Researcher: The target is a bacterial DUF952 domain-containing protein: MLIYKILRRPEWDALCAAGETAGAPVDLADGFIHFSTAAQVVETAAKHFATESDLVLVAVAIEPLGADLKWEVSRGGALFPHLYRRLRRADVVWDTALPLGLCGHIFPEALL

The starting binder is a nanobody: EVQLVESGGGLVQPGGSLTLSCAASGFTFTRYIDAWYRQAPGKKRELVAGIFDEAYITYMDSVKGRFTISRDNAKNSVYLQMNSLRAEDTAVYYCARQELNVGSSGPFLHWGQGTLVTVSS

Folding the sequences together gives this model.
Amino acid sequence: MLIYKILRRPEWDALCAAGETAGAPVDLADGFIHFSTAAQVVETAAKHFATESDLVLVAVAIEPLGADLKWEVSRGGALFPHLYRRLRRADVVWDTALPLGLCGHIFPEALL
Amino acid sequence: EVQLVESGGGLVQPGGSLTLSCAASGFTFTRYIDAWYRQAPGKKRELVAGIFDEAYITYMDSVKGRFTISRDNAKNSVYLQMNSLRAEDTAVYYCARQELNVGSSGPFLHWGQGTLVTVSS
């Protein structure tokens, strides 16, 4: 099963250069890396990345994350996947550009 | 139409036990998180326990060691075993099912009608 992180281009580039990241500024502030499920990620983009371009959509499999992944209540009372360790480049199954269209971000067909 | 039906609530003395059951029907998706939430009068609804598969289970801190969530996939049912009940556990308990995959349009978080648990001497 895949979970998704939206990164800004500089954040993605830093992950690739260092091989790992502690996350975006909000992740550092909260003490864990925020992820979304396929059912959640479109709203995450709309709420937190509205009008931003040059985003990267990053897919991670949950099975190798083990006990470091926790499902915690957040937006709307739903459970969201939170990673309690650094994200490694090796954890990434795939990445793709997440372009901003006229009616929000354009998500890849593989997510659907 | 999807449906979640809770049962097993009632009046119990402090230190007692109850088992809540939730029967699910009408769901066509295969990947879920099943959960129990509760809402005490004047409080926000809060997560009690969640189960993704038998290997991934979470509990709120105040119920750890006293409550056990389980799932029977053959019966499409979810259970909450509640032991060592306290007055603070008094609430309406809701079964919830959260879809994990993108499906048809509509809500991805589904709720039952609730079952009342009262812990009183």

Where do they meet?

Modeller: On a largely nonpolar surface. With each chain numbered sequentially, binder I33, Y56 and L100 surround target W71, on a strand, while binder F52 covers target M1 and I62. Binder Y37 and Q98 hydrogen-bond to the target backbone at G77 and L79, respectively, and CDR3 reaches the target's A38 to Q40 loop. All structures and outcomes here are computed predictions, with no assay behind them.

Researcher: Do V102I and F108Q, in CDR3, improve binding, or are they a liability?

Modeller: Neither; predicted binding is about the same, so the start remains the parent, the design we build on. I102 only grazes target A38, where valine packs. Q108 keeps phenylalanine's contacts with target A39 and Q40 but loses A78, suggesting the ring is dispensable.

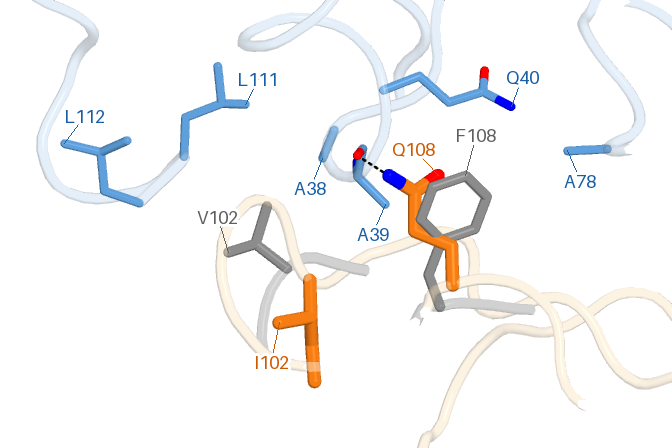
V102I and F108Q by target A38, A39, Q40 and A78, with old side chains gray, new ones orange and target residues blue. The close-ups each come from a single predicted structure, whose polar contacts are dashed; the description keeps to bonds found in a majority of the models.

Researcher: Should I prioritize I33Y in CDR1 with F52Y in CDR2?

Modeller: No, predicted binding falls. The parent's I33 lies against target W71 and L79, and its F52 against target M1 and I62. Larger, more polar tyrosines may fit these greasy spots poorly, but the variant has no reliable pose to check.

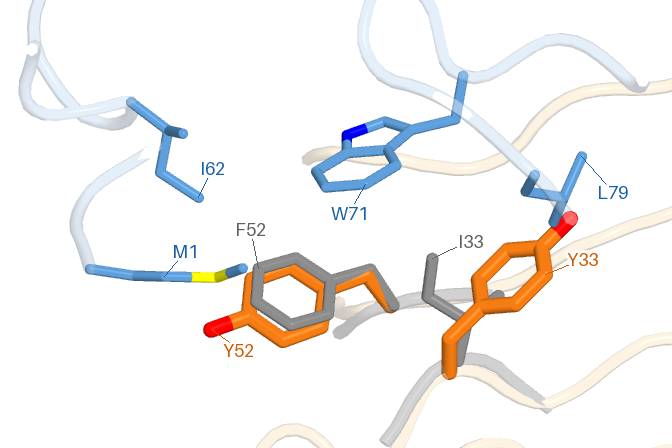
I33Y and F52Y overlaid on the parent's pose, near target M1, I62, W71 and L79.

Researcher: I'm worried F52D with V102L might wreck binding. Should I be?

Modeller: Yes, binding is predicted to worsen. The new contacts are uncertain. Aspartate would put a charge beside nonpolar target M1 and I62, a plausible cost, though swapping valine for leucine by target A38 may also matter.

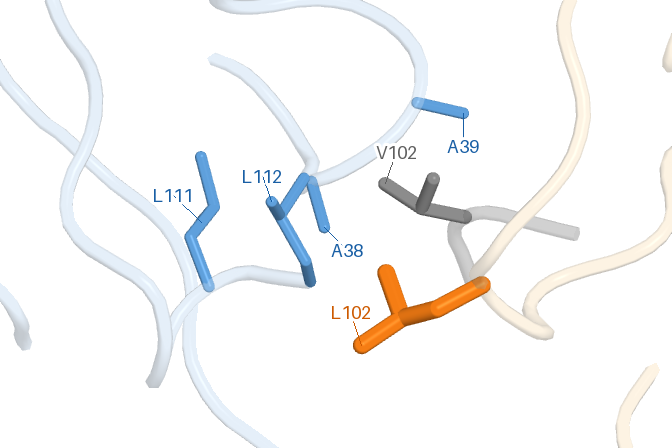
V102L overlaid on the parent's pose, near target A38, A39, L111 and L112.

Researcher: Does Q98L with V102K help or hurt?

Modeller: It hurts predicted binding, and no dependable pose emerges. Binder Q98 rests on target A78 and L79 and bonds to the latter's backbone, which a leucine side chain cannot do. Lysine would also bring a charge near target A38.

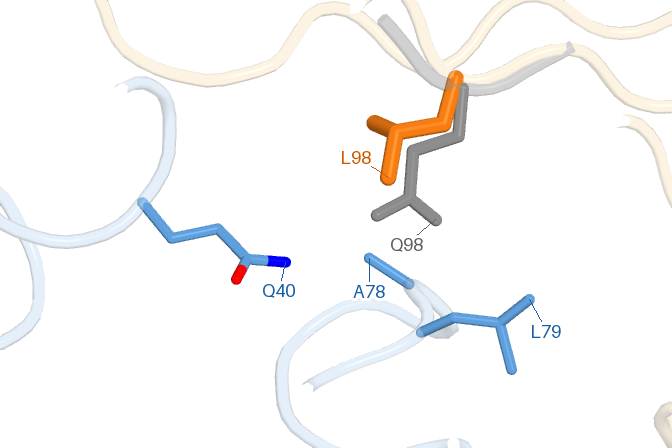
Q98L overlaid on the parent's pose, near target Q40, A78 and L79.

Researcher: Is G103P with F108L worth prioritizing?

Modeller: Yes, predicted binding rises, and this becomes the parent. Proline brushes target A39, where glycine has no steady contact, while L108 keeps target Q40 but gives up A39 and A78. Those contacts hardly explain the gain; proline may stiffen CDR3.

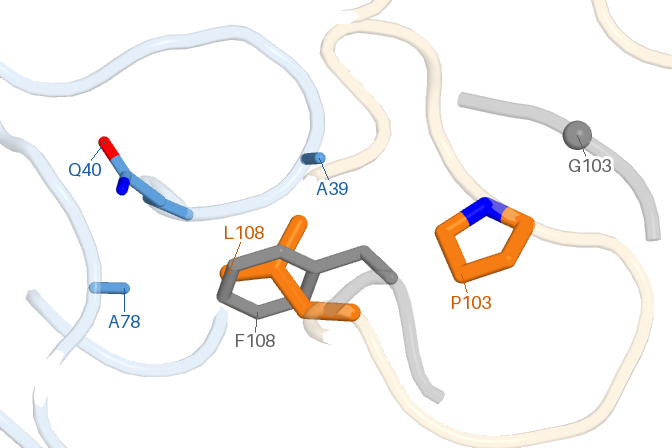
G103P and F108L beside target A39, Q40 and A78.

Researcher: Should I worry about Y56W with N101V?

Modeller: Yes, predicted binding is far worse. Binder Y56 sits on target I62 in this parent, whereas tryptophan lies on target W71. V101, like asparagine, skims target A39. Binder L100 loses a backbone hydrogen bond to that alanine, and binder R31 and V102 lose packing, so the bulkier ring may displace the nanobody.

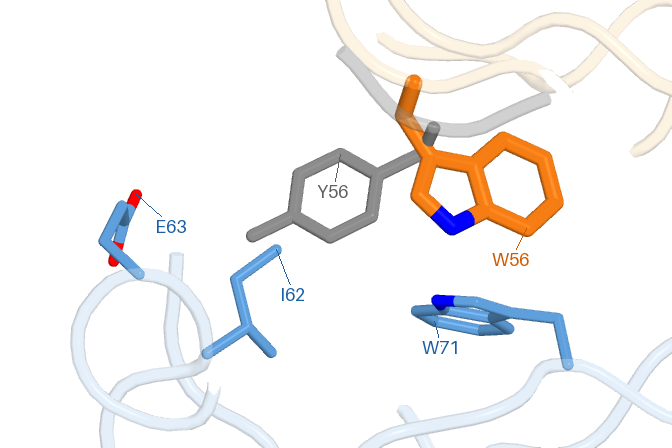
Y56W among target I62, E63 and W71.

Researcher: Is R31D with L100M an improvement or a liability?

Modeller: A predicted liability. Binder R31 leans on target M1, which aspartate scarcely reaches. Methionine keeps leucine's contacts with target M1 and W71 and adds T37, but loses the backbone bond to A39. Either loss could matter.

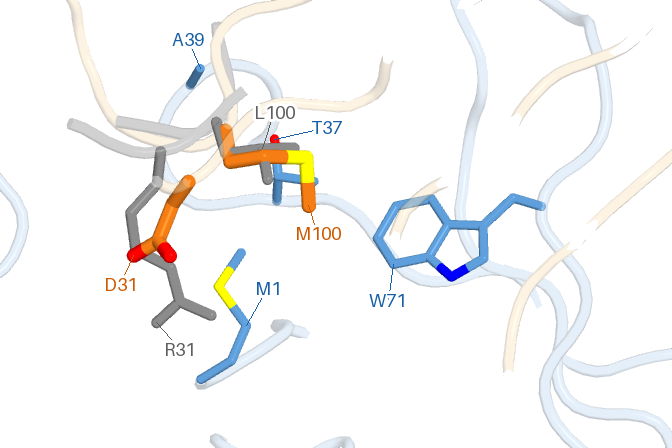
R31D and L100M with target M1, T37, A39 and W71.

Researcher: Would you prioritize R31E with I33L?

Modeller: No, predicted binding falls sharply, and the variant cannot be placed reliably. Glutamate may forfeit arginine's contact with target M1, and leucine, branching differently from isoleucine, may fit target W71 and L79 less well.

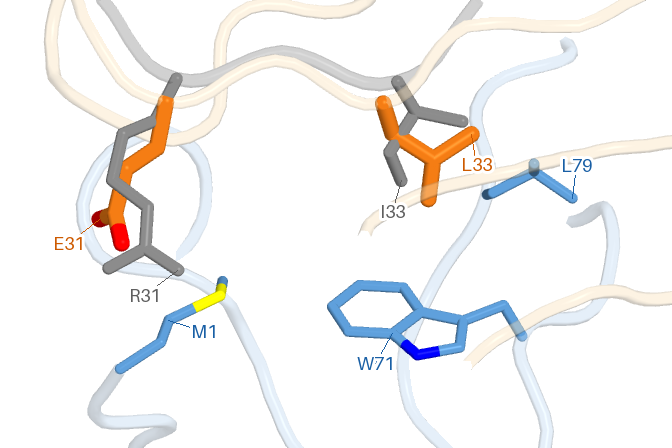
R31E and I33L near target M1, W71 and L79.

Researcher: Could Y56T with L100Q wreck binding?

Modeller: Yes, it is predicted to be far weaker, with no trustworthy pose. Threonine may be too short to replace tyrosine on target I62, and glutamine puts a polar amide where leucine meets target M1 and W71.

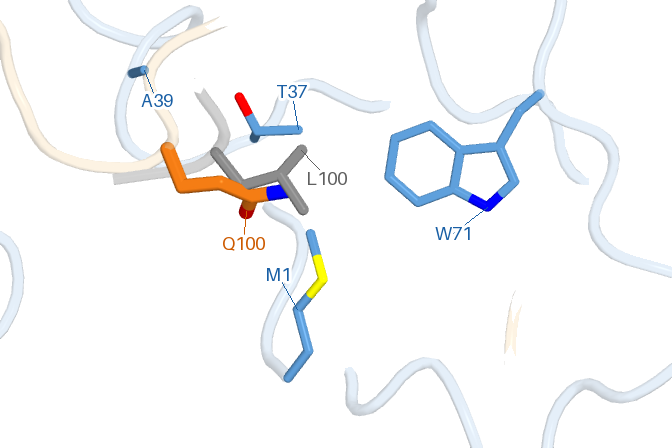
L100Q beside target M1, T37, A39 and W71.

Researcher: Does Y56H with N101S improve binding or weaken it?

Modeller: It improves predicted binding, and both changes carry forward. Histidine trades tyrosine's packing on target I62 for light contact with I62, G66 and W71. Serine grazes target A38 as well as A39. Smaller side chains may settle more easily, though such faint contacts leave the cause unclear.

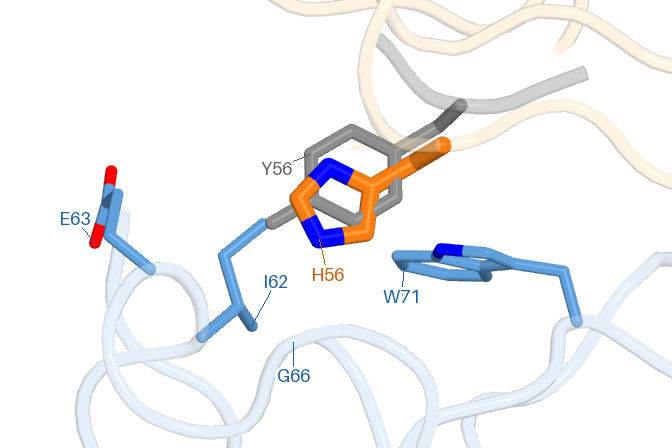
Y56H among target I62, E63, G66 and W71.

Researcher: Should R31E with T58F be a priority?

Modeller: No, expected binding drops. Phenylalanine keeps threonine's contact with target W71 and adds L79, but glutamate nearly loses arginine's contact with target M1, and binder L109 comes off target A78. Extra packing in one place need not help overall.

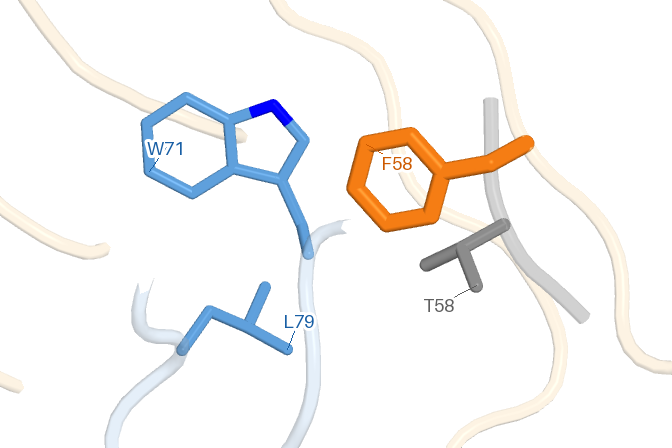
T58F beside target W71 and L79.

Researcher: Is V102Y with P103I cause for concern?

Modeller: No, this step greatly strengthens predicted binding and becomes the parent. Tyrosine keeps valine's contacts with target L111 and L112 and exchanges A38 for V42, on a helix. Isoleucine sits against target A39, which proline only brushes. Binder H56 also settles onto target W71, though binder R31 and L47 lose some packing. The larger pair probably covers this hydrophobic patch more fully.

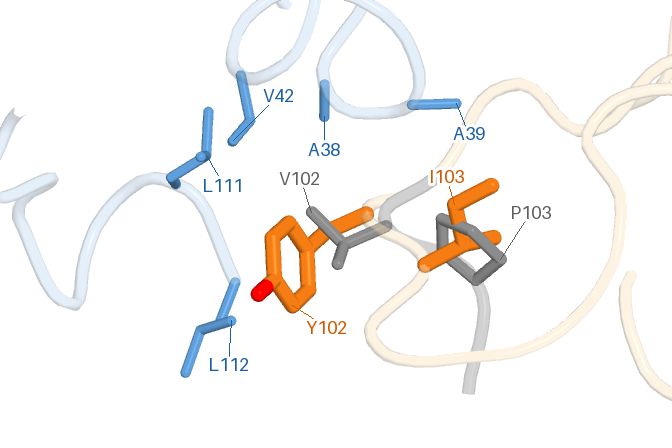
V102Y and P103I with target A38, A39, V42, L111 and L112.

Researcher: Do the reversions H56Y and I103G help or hurt?

Modeller: They hurt predicted binding badly. Tyrosine still meets target W71, but bonds to the backbone of target I62, whereas histidine in this parent bonds to G66. Glycine gives up isoleucine's hold on target A39 and may loosen the loop.

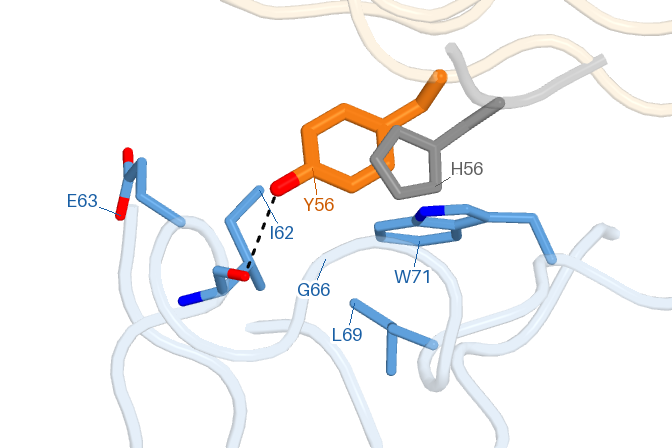
H56Y among target I62, G66, L69 and W71.

Researcher: Should I favor Y102H with I103L?

Modeller: No, predicted binding falls. Leucine, like isoleucine, rests on target A39, but histidine loses tyrosine's contacts with target V42, L111 and L112 and merely skims A39. The smaller, more polar ring is the likelier cause.

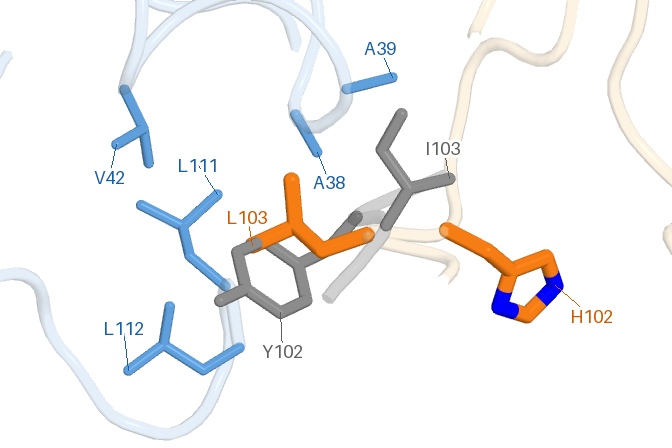
Y102H and I103L near target A39, V42, L111 and L112.

Researcher: Should R31V with E99Y worry me?

Modeller: Yes, modelled binding is much worse. Valine packs against target M1, which arginine now only grazes, while tyrosine keeps glutamate's faint contact with target A39 but not T37. Elsewhere, binder F52 and H56 lose their packing on target W71, and binder I103 on target A39, which may explain the drop.

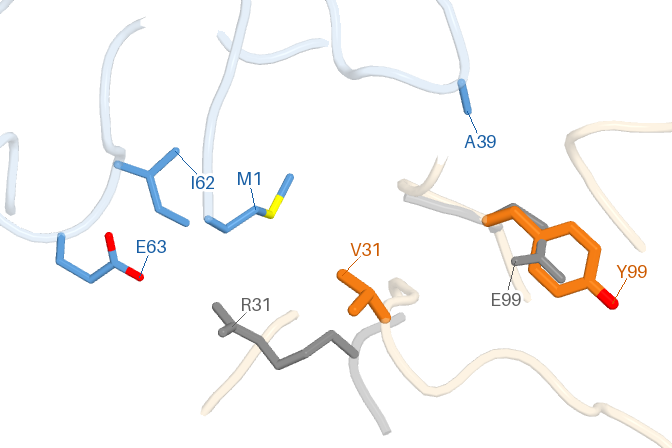
R31V and E99Y with target M1, A39, I62 and E63.

Researcher: Is Y102L with L109V a gain or a liability?

Modeller: A large predicted liability. Of tyrosine's target partners, leucine retains only L112. V109 still meets target A78, but binder H56, I103 and L108 all lose packing, suggesting that the smaller pair unsettles the wider interface.

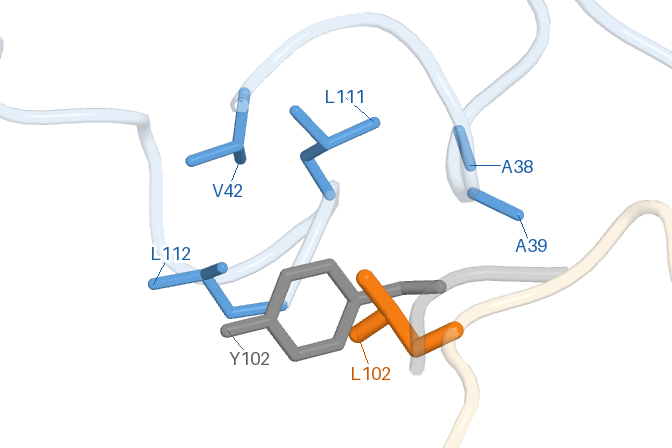
Y102L near target V42, L111 and L112.

Researcher: Does R31L with L109W deserve priority?

Modeller: No, predicted binding falls steeply, and the pose is unresolved. Tryptophan may be too bulky for leucine's place against target A78, and L31 removes a positive charge near target E63.

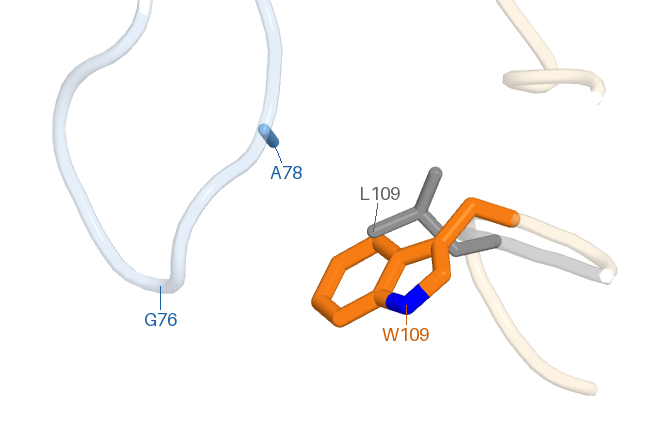
L109W beside target G76 and A78.

Researcher: Which design comes out best?

Modeller: The one carrying Y56H, N101S, V102Y, G103I and F108L, predicted to bind far better than the start, with a confidently modelled interface: EVQLVESGGGLVQPGGSLTLSCAASGFTFTRYIDAWYRQAPGKKRELVAGIFDEAHITYMDSVKGRFTISRDNAKNSVYLQMNSLRAEDTAVYYCARQELSYISSGPLLHWGQGTLVTVSS

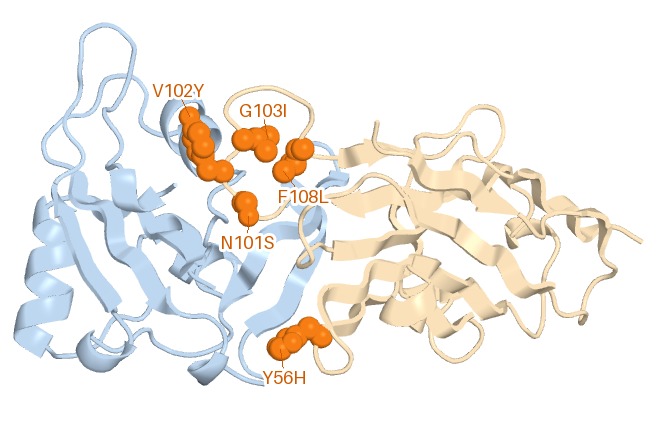
The whole final complex, with the target pale blue, the binder pale orange and side chains differing from the start as orange spheres.

Researcher: What does this target want from a binder?

Modeller: The predictions favor nonpolar cover over target M1, W71 and L79, from binder I33, L47, F52 and L100. Around it, binder Y37, H56, T58 and Q98 hydrogen-bond to the target backbone at G77, G66, W71 and L79, respectively. In CDR3, they favor a large aromatic, Y102, against target V42, L111 and L112, with aliphatic I103, L108 and L109 over target A39, Q40 and A78.

They disfavor variants with more polar residues at binder 52 or 100, tryptophan at 56 or 109, a smaller residue in place of Y102, or replacements for R31, I33 or Q98. Every step pairs two changes, so each single-position preference remains an inference.